# Substitutions in a minibinder against MepS

An arginine on a surface loop, flanked by a glutamate and a leucine, marks this site on the murein DD-endopeptidase MepS (murein LD-carboxypeptidase), placing opposite charges beside a hydrophobic side chain. The structures and binding outcomes described here are all computer predictions, not measurements.

Target sequence: MKAVDPQYVVTIARSWLGTPYHDQASLKGVGCDCLGLARGVWREVVGPEPFPIPPYSRDWGETGPREVLADGARRMMPEIATSDVVSGALVLFRMQPRAIAKHVGILTGPDQFLHAYERLGVIEEQITPPWRRRIAFAFLFPQR

Starting binder, 87 residues: MARFEGKLYRLDGLDDDMIDFIIDVLGRLNTRRDVPFSPQEKRDARAVLRQLYRLRRNPRFRRDARRAGMTRQFEVVISFLEEMVAQ

A model of the two together, with the target as the first chain:
Amino acid sequence: MKAVDPQYVVTIARSWLGTPYHDQASLKGVGCDCLGLARGVWREVVGPEPFPIPPYSRDWGETGPREVLADGARRMMPEIATSDVVSGALVLFRMQPRAIAKHVGILTGPDQFLHAYERLGVIEEQITPPWRRRIAFAFLFPQR
Amino acid sequence: MARFEGKLYRLDGLDDDMIDFIIDVLGRLNTRRDVPFSPQEKRDARAVLRQLYRLRRNPRFRRDARRAGMTRQFEVVISFLEEMVAQ
Repeated sequence: MKAVDPQYVVTIARSWLGTPYHDQASLKGVGCDCLGLARGVWREVVGPEPFPIPPYSRDWGETGPREVLADGARRMMPEIATSDVVSGALVLFRMQPRAIAKHVGILTGPDQFLHAYERLGVIEEQITPPWRRRIAFAFLFPQR
Repeated sequence: MARFEGKLYRLDGLDDDMIDFIIDVLGRLNTRRDVPFSPQEKRDARAVLRQLYRLRRNPRFRRDARRAGMTRQFEVVISFLEEMVAQ
């Protein structure tokens, strides 16, 4: 499976900067959450989303040990080792030691990533050692 | 459009342990807001808040944060921690 040019992914991802935070939304400039950001970039870079996403609660995937988001991404995207994360990669962060990896970001440079956070919306920040330690899974956007 | 370039980590007075705690709290607030914070977590948050309030009063820190475009992010982090300790 071939991957989309990383610079194209970065350009599209950055076009989402400043989008306000809204749970379960995925509309550039209007609202998105972290998954909604990734879904929006997918639609522009890859094409239509392959599966409808049902409404979800804030505690989705917390009822059991399954990595439901990583498993879903694995069905659609080539996975890379977390040590191989590069610009253009989609990363899943494990925010709590015993939680599934539910927080989504996109690397936009060797030391930068873009993500959506409540009250901040879509922002780009340095991927500091605390953030790097939380990367649990990484994927590339596929060409169709 | 203002771009946040990861300046929080690079501002004087913010170390990795403070950043690590802040990320942990934000992860809880962003994904598991209905889970109560423990008394220990609130004590840790108050200690971090004390340091952030010191930084906010420091004119050099305020100038650096403003030049980095991080004033809003800094105030949002403080607000999250204040809400945490109030629960």

That arginine is the target's Arg119. From the binder's fourth helix, Glu83 forms a salt bridge with it, Val76 and Phe80 lie against it, and Gln73 rests on neighbouring target Leu120. On the binder's first helix, Asp20 pairs with target Arg133 and Arg134, Ile23 meets target Pro130 and Trp131, and Leu26 leans on target Tyr117.

Each candidate makes substitutions in the baseline, the best binder so far.

## Glutamine 73 to phenylalanine

Phe73 is predicted to destabilize the complex greatly. Glutamine rests on target Leu120, which might seem to suit an aromatic ring, yet the candidate cannot be placed reliably. Added bulk or lost polarity may be responsible.

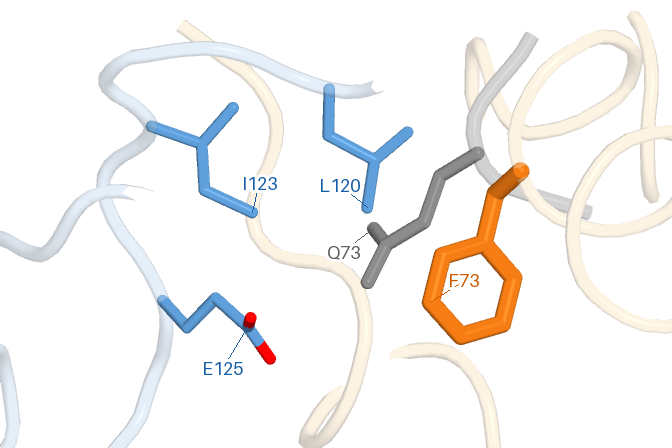
Glutamine 73 to phenylalanine, old side chain gray and new orange, with target Leu120, Ile123 and Glu125 in blue. These views use one predicted model apiece and draw its polar contacts as dashes; only those that persist from model to model count as bonds in the text.

## Arginine 10 to leucine, aspartate 24 to asparagine, phenylalanine 80 to tyrosine

This candidate ranks far lower and has no dependable binding geometry. In the baseline, Asp24 hydrogen-bonds to target Gln96, Phe80 covers target Glu118 and Arg119, and Arg10 is peripheral. Their effects cannot be separated.

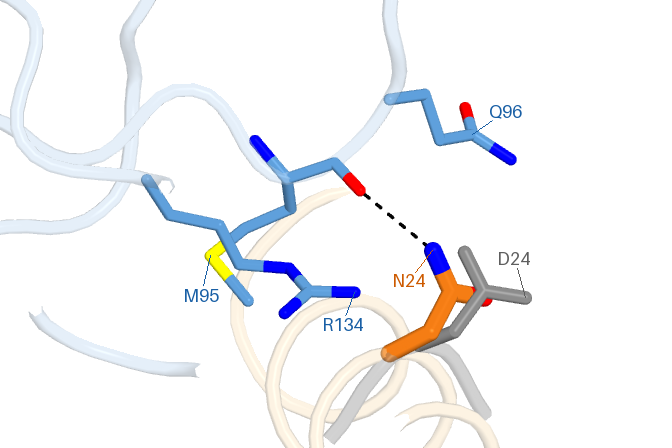
Aspartate 24 to asparagine, near target Met95, Gln96 and Arg134.

## Asparagine 30 to glutamine, glutamine 73 to glutamate

The modelled interface deteriorates sharply, leaving the binder's position uncertain. The pair lengthens a first-helix amide that hydrogen-bonds to target Tyr21 and puts a charge beside hydrophobic target Leu120. Either could be costly.

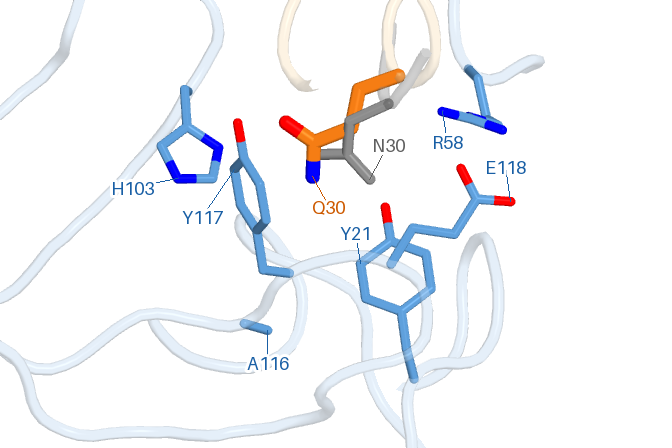
Asparagine 30 to glutamine, among target Tyr21, His103 and Tyr117.

## Arginine 32 to glutamine

With Gln32, predicted affinity is essentially unchanged. Arginine only grazes target Arg58 and glutamine only grazes target Gln96, so little is lost or gained at this first-helix position.

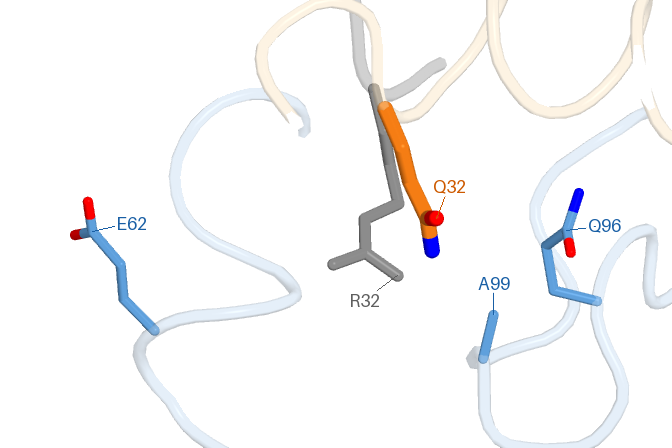
Arginine 32 to glutamine, with target Glu62, Gln96 and Ala99.

## Tyrosine 9 to isoleucine, aspartate 20 to isoleucine

These substitutions are expected to hurt badly, and no convincing complex emerges. Binder Tyr9 hardly reaches the target, so the likelier cause is losing the carboxylate that pairs with target Arg133 and Arg134.

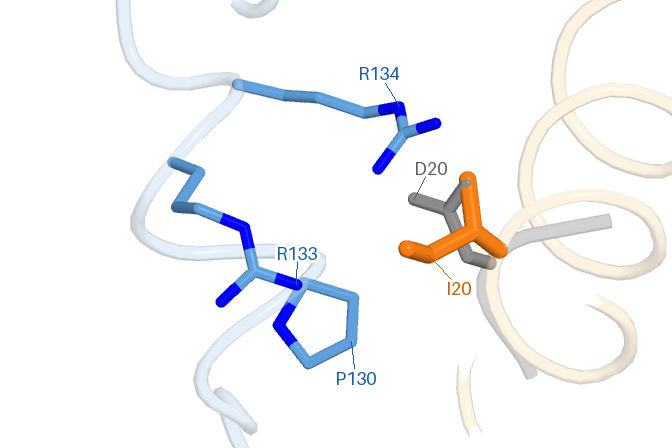
Aspartate 20 to isoleucine, beside target Pro130, Arg133 and Arg134.

## Glutamine 73 to methionine

Met73 ranks far lower, again without a reliable placement. Methionine is flexible and close to glutamine in size, which suggests that polarity matters beside target Leu120 and that bulk alone does not explain phenylalanine's result.

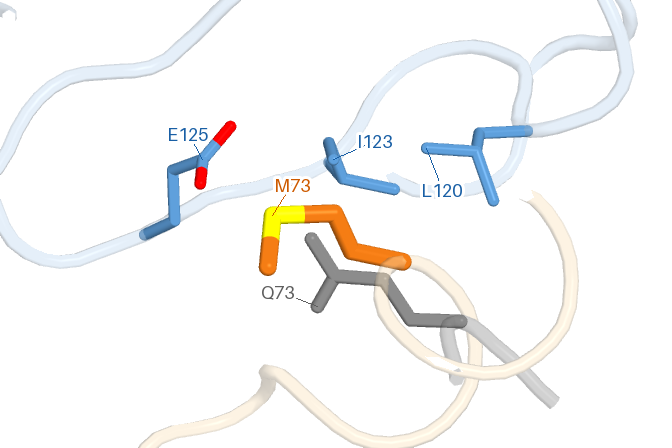
Glutamine 73 to methionine, near target Leu120, Ile123 and Glu125.

## Alanine 2 to tyrosine, asparagine 30 to valine, alanine 65 to leucine

The candidate ranks about level with the baseline. Val30 trades asparagine's hydrogen bonds to target Tyr21 and Arg58 for packing against target His103, keeping the Tyr117 contact. That packing may compensate. Binder positions 2 and 65 make no lasting contact.

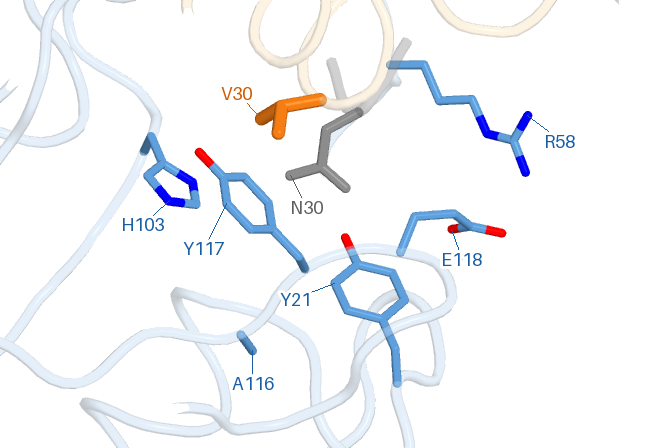
Asparagine 30 to valine, among target Tyr21, His103 and Tyr117.

## Arginine 10 to glutamine, aspartate 20 to glutamate, phenylalanine 80 to glutamine

Predicted affinity decreases, and the binding arrangement is uncertain. Glu20 keeps its charge, but its extra length may misalign the salt bridges to target Arg133 and Arg134. The accompanying substitutions could also contribute.

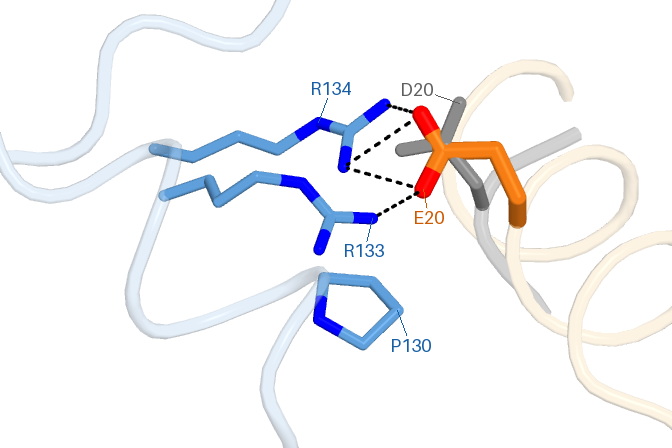
Aspartate 20 to glutamate, beside target Pro130, Arg133 and Arg134.

## Phenylalanine 80 to methionine

Met80 is expected neither to help nor to hurt. It gives up the ring's contact with target Glu118 but still lies along Arg119, so aromaticity appears dispensable.

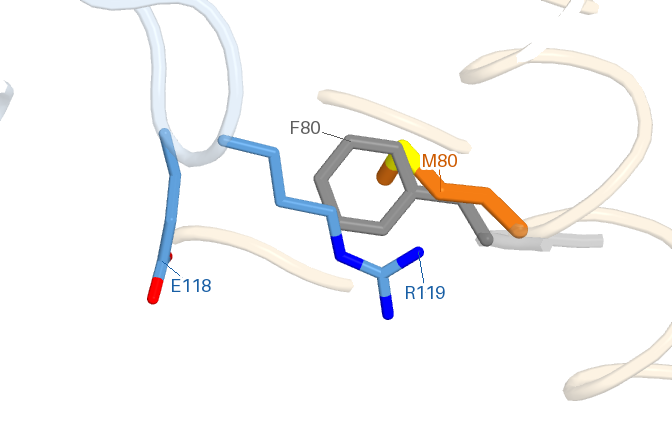
Phenylalanine 80 to methionine, with target Glu118 and Arg119.

## Phenylalanine 80 to arginine

Arg80 ranks about the same. It gains a salt bridge to target Glu118, perhaps offset by repulsion from target Arg58 and Arg119 and by packing lost at binder Asn30 and Val76.

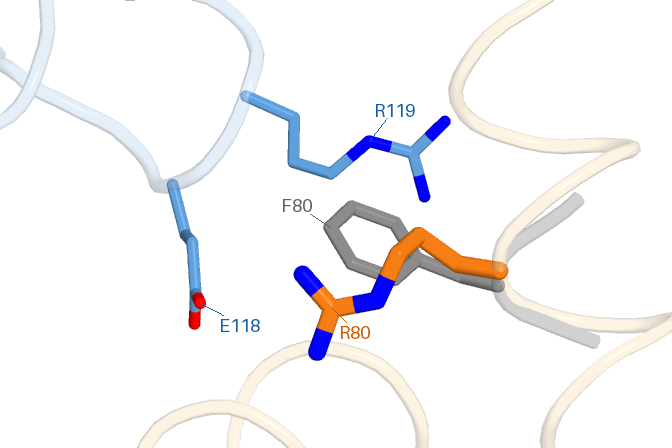
Phenylalanine 80 to arginine, with target Glu118 and Arg119.

## Phenylalanine 80 to serine

Predicted affinity holds roughly steady with Ser80. The small side chain scarcely reaches target Arg119, suggesting that the ring's packing contributes little. The starting design remains the baseline.

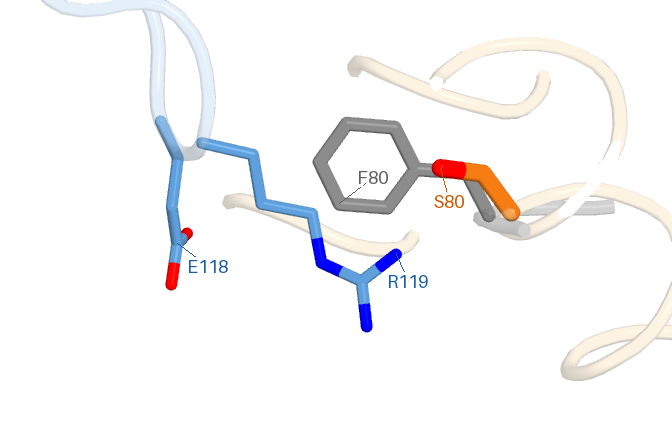
Phenylalanine 80 to serine, with target Glu118 and Arg119.

## Asparagine 30 to glutamine, arginine 32 to glutamine, methionine 70 to glutamine

The modelled interface improves, and all three substitutions enter the baseline. The binder shifts, with Gln30 hydrogen-bonding to target His103 instead of Tyr21. Gln32 has no stable contact, Gln70 brushes target Glu125 and Gln126, and binder Arg3 no longer sits near the like-charged target Arg14.

No single substitution can take the credit. Still, Gln30 is tolerated here, which casts suspicion on Glu73 in their earlier pairing.

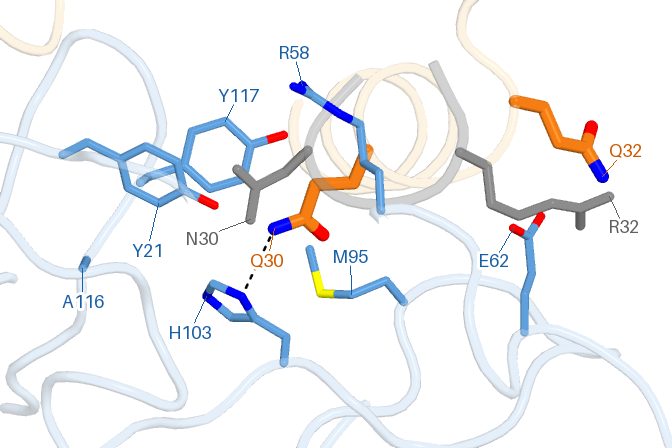
Asparagine 30 and arginine 32 to glutamine, near target Tyr21, Arg58, His103 and Tyr117.

## Leucine 8 to phenylalanine, arginine 33 to lysine, glutamate 83 to tyrosine

This combination is predicted to destabilize the complex severely and yields no trustworthy placement. In the baseline, Leu8 touches target Gln112, while Arg33 and Glu83 pair with target Glu118 and Arg119, respectively. Disturbing those complementary charges is a plausible cause.

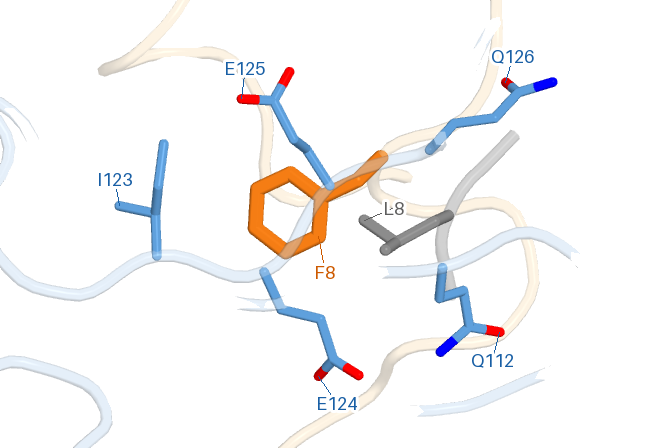
Leucine 8 to phenylalanine, overlaid on the baseline's pose, near target Gln112 and Ile123 through Gln126.

## Glycine 27 to tryptophan

Predicted affinity increases, and Trp27 joins the baseline. Glycine on the first helix only skims target Met95, Gln96 and Tyr117. Tryptophan packs against these and His103, and its backbone hydrogen-bonds to Tyr117. The binder shifts, and its Gln32 replaces Asp24 in hydrogen-bonding to target Gln96. The broad indole probably fills space that glycine leaves empty.

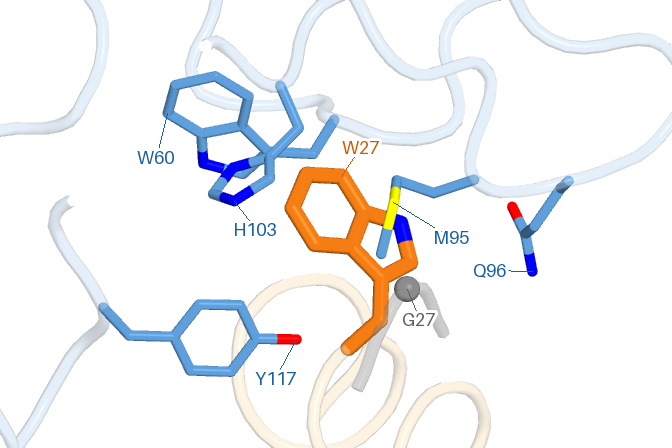
Glycine 27 to tryptophan, among target Met95, Gln96, His103 and Tyr117.

## Alanine 2 to tyrosine, glutamine 32 to glutamate

The pair ranks lower. Glu32 loses glutamine's hydrogen bond to target Gln96, and binder Trp27 loses its hold on target Tyr117. Since Tyr2 makes no persistent contact and appears in an earlier neutral candidate, the new charge is the likelier cause.

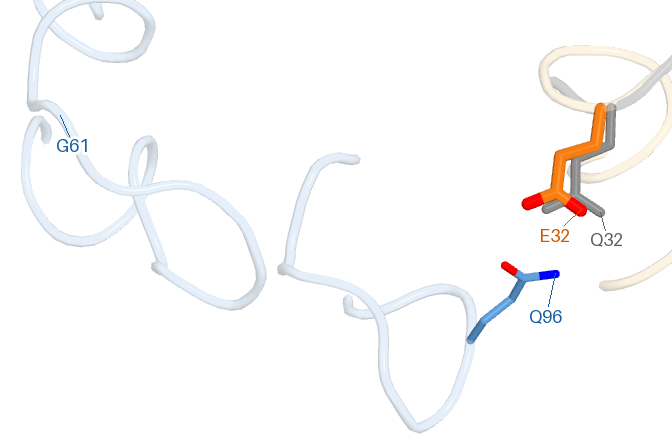
Glutamine 32 to glutamate, with target Gly61 and Gln96.

## Glycine 13 to arginine, methionine 18 to leucine

Together these are predicted to stabilize the complex greatly, and both are carried forward. Neither loop position 13 nor first-helix position 18 steadily touches the target, before or after, so direct contacts do not explain the gain.

The pair may act through the binder's own shape. As the pose shifts, binder Asp24 gains a salt bridge to target Arg134 and binder Leu29 settles against target Glu118 and Arg119. Some contacts disappear, including binder Gln73's with target Leu120.

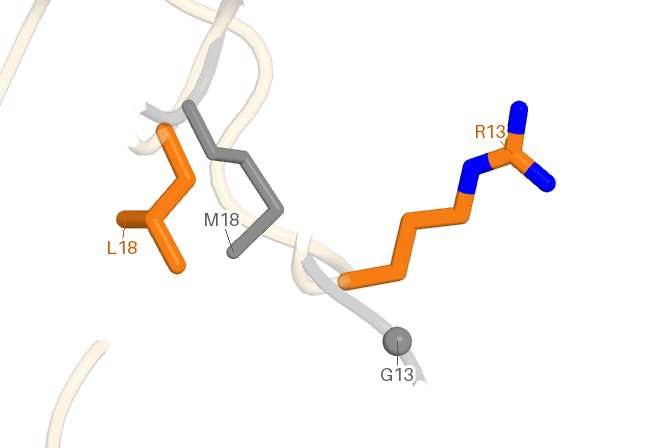
Glycine 13 to arginine and methionine 18 to leucine, with no target residue near enough to draw.

## Aspartate 16 to tyrosine, glutamine 30 to asparagine

The ranking hardly moves, and the baseline stays. Tyr16 adds target Thr128 to aspartate's contacts with Pro129 and Pro130. Asn30, like glutamine, hydrogen-bonds to target Tyr21 and the Glu118 backbone, so either amide seems adequate in this pose.

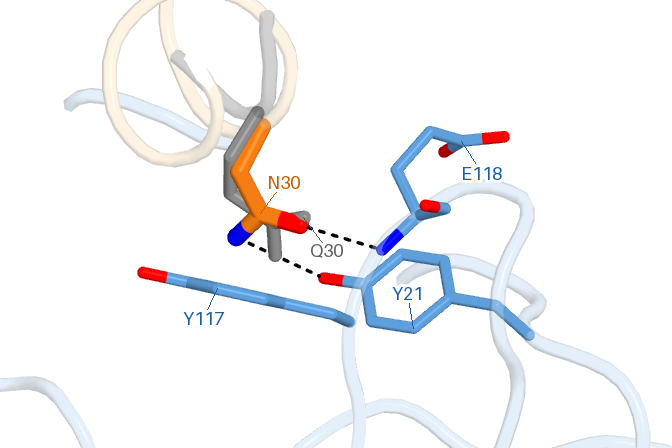
Glutamine 30 to asparagine, among target Tyr21, Tyr117 and Glu118.

## Aspartate 20 to leucine, arginine 33 to tyrosine, glutamate 83 to leucine

Predicted affinity decreases steeply. Salt bridges to target Arg133, Arg134, Glu118 and Arg119 vanish. The leucines make only glancing contact, and Tyr33 rests on target Arg58, apparently a poor exchange for charge pairing.

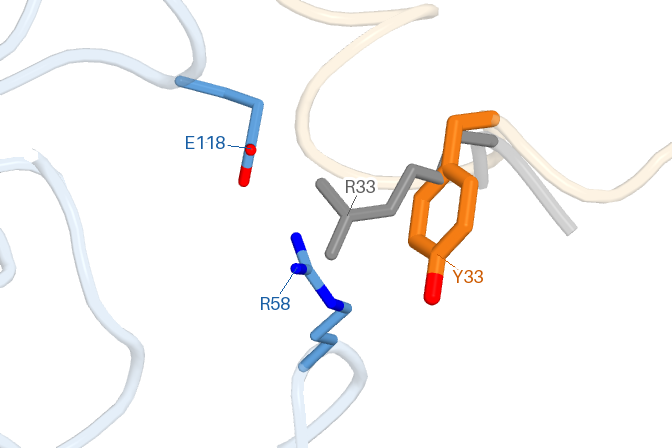
Arginine 33 to tyrosine, with target Arg58 and Glu118.

## What MepS wants from a binder

The best design overall is: MARFEGKLYRLDRLDDDLIDFIIDVLWRLQTQRDVPFSPQEKRDARAVLRQLYRLRRNPRFRRDARRAGQTRQFEVVISFLEEMVAQ

It carries Arg13, Leu18, Trp27, Gln30, Gln32 and Gln70, ranks far higher than the start, and has a confidently modelled interface.

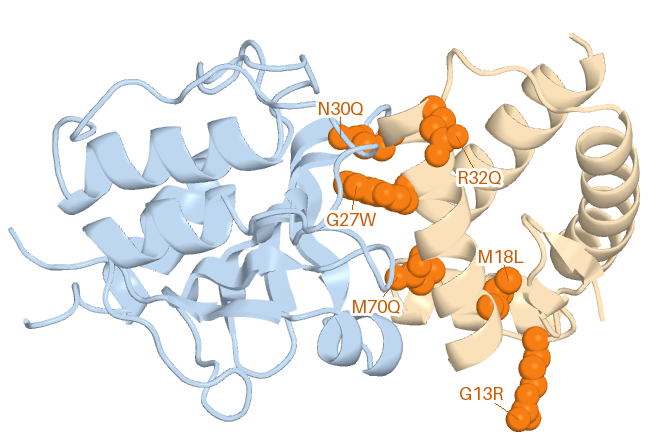
The final complex, target pale blue and binder pale orange, with substituted side chains as orange spheres.

The predictions favor a first helix with hydrophobic Ile19 and Ile23 against target Pro130, Leu26 against target Tyr117, and a large aromatic at position 27 spanning target Met95, Gln96, Lys102, His103 and Tyr117. Trp27 is the only gain traced to a single substitution. Arg13 and Leu18 are favored as a pair, despite lying outside the interface.

Around this packing, they favor complementary charges: binder Asp20 facing target Arg133 and Arg134, Asp24 facing target Arg134, Arg33 facing target Glu118, and Glu83 facing target Arg119. Every candidate altering these ranks lower, though each carries several substitutions.

Binder position 30 accepts either amide or valine in the combinations tried, and position 80 tolerates varied side chains. Position 73 appears to need glutamine's neutral amide, which in the final model hydrogen-bonds to target Glu125. The predictions argue against making that position hydrophobic or trading the salt bridges for nonpolar contact.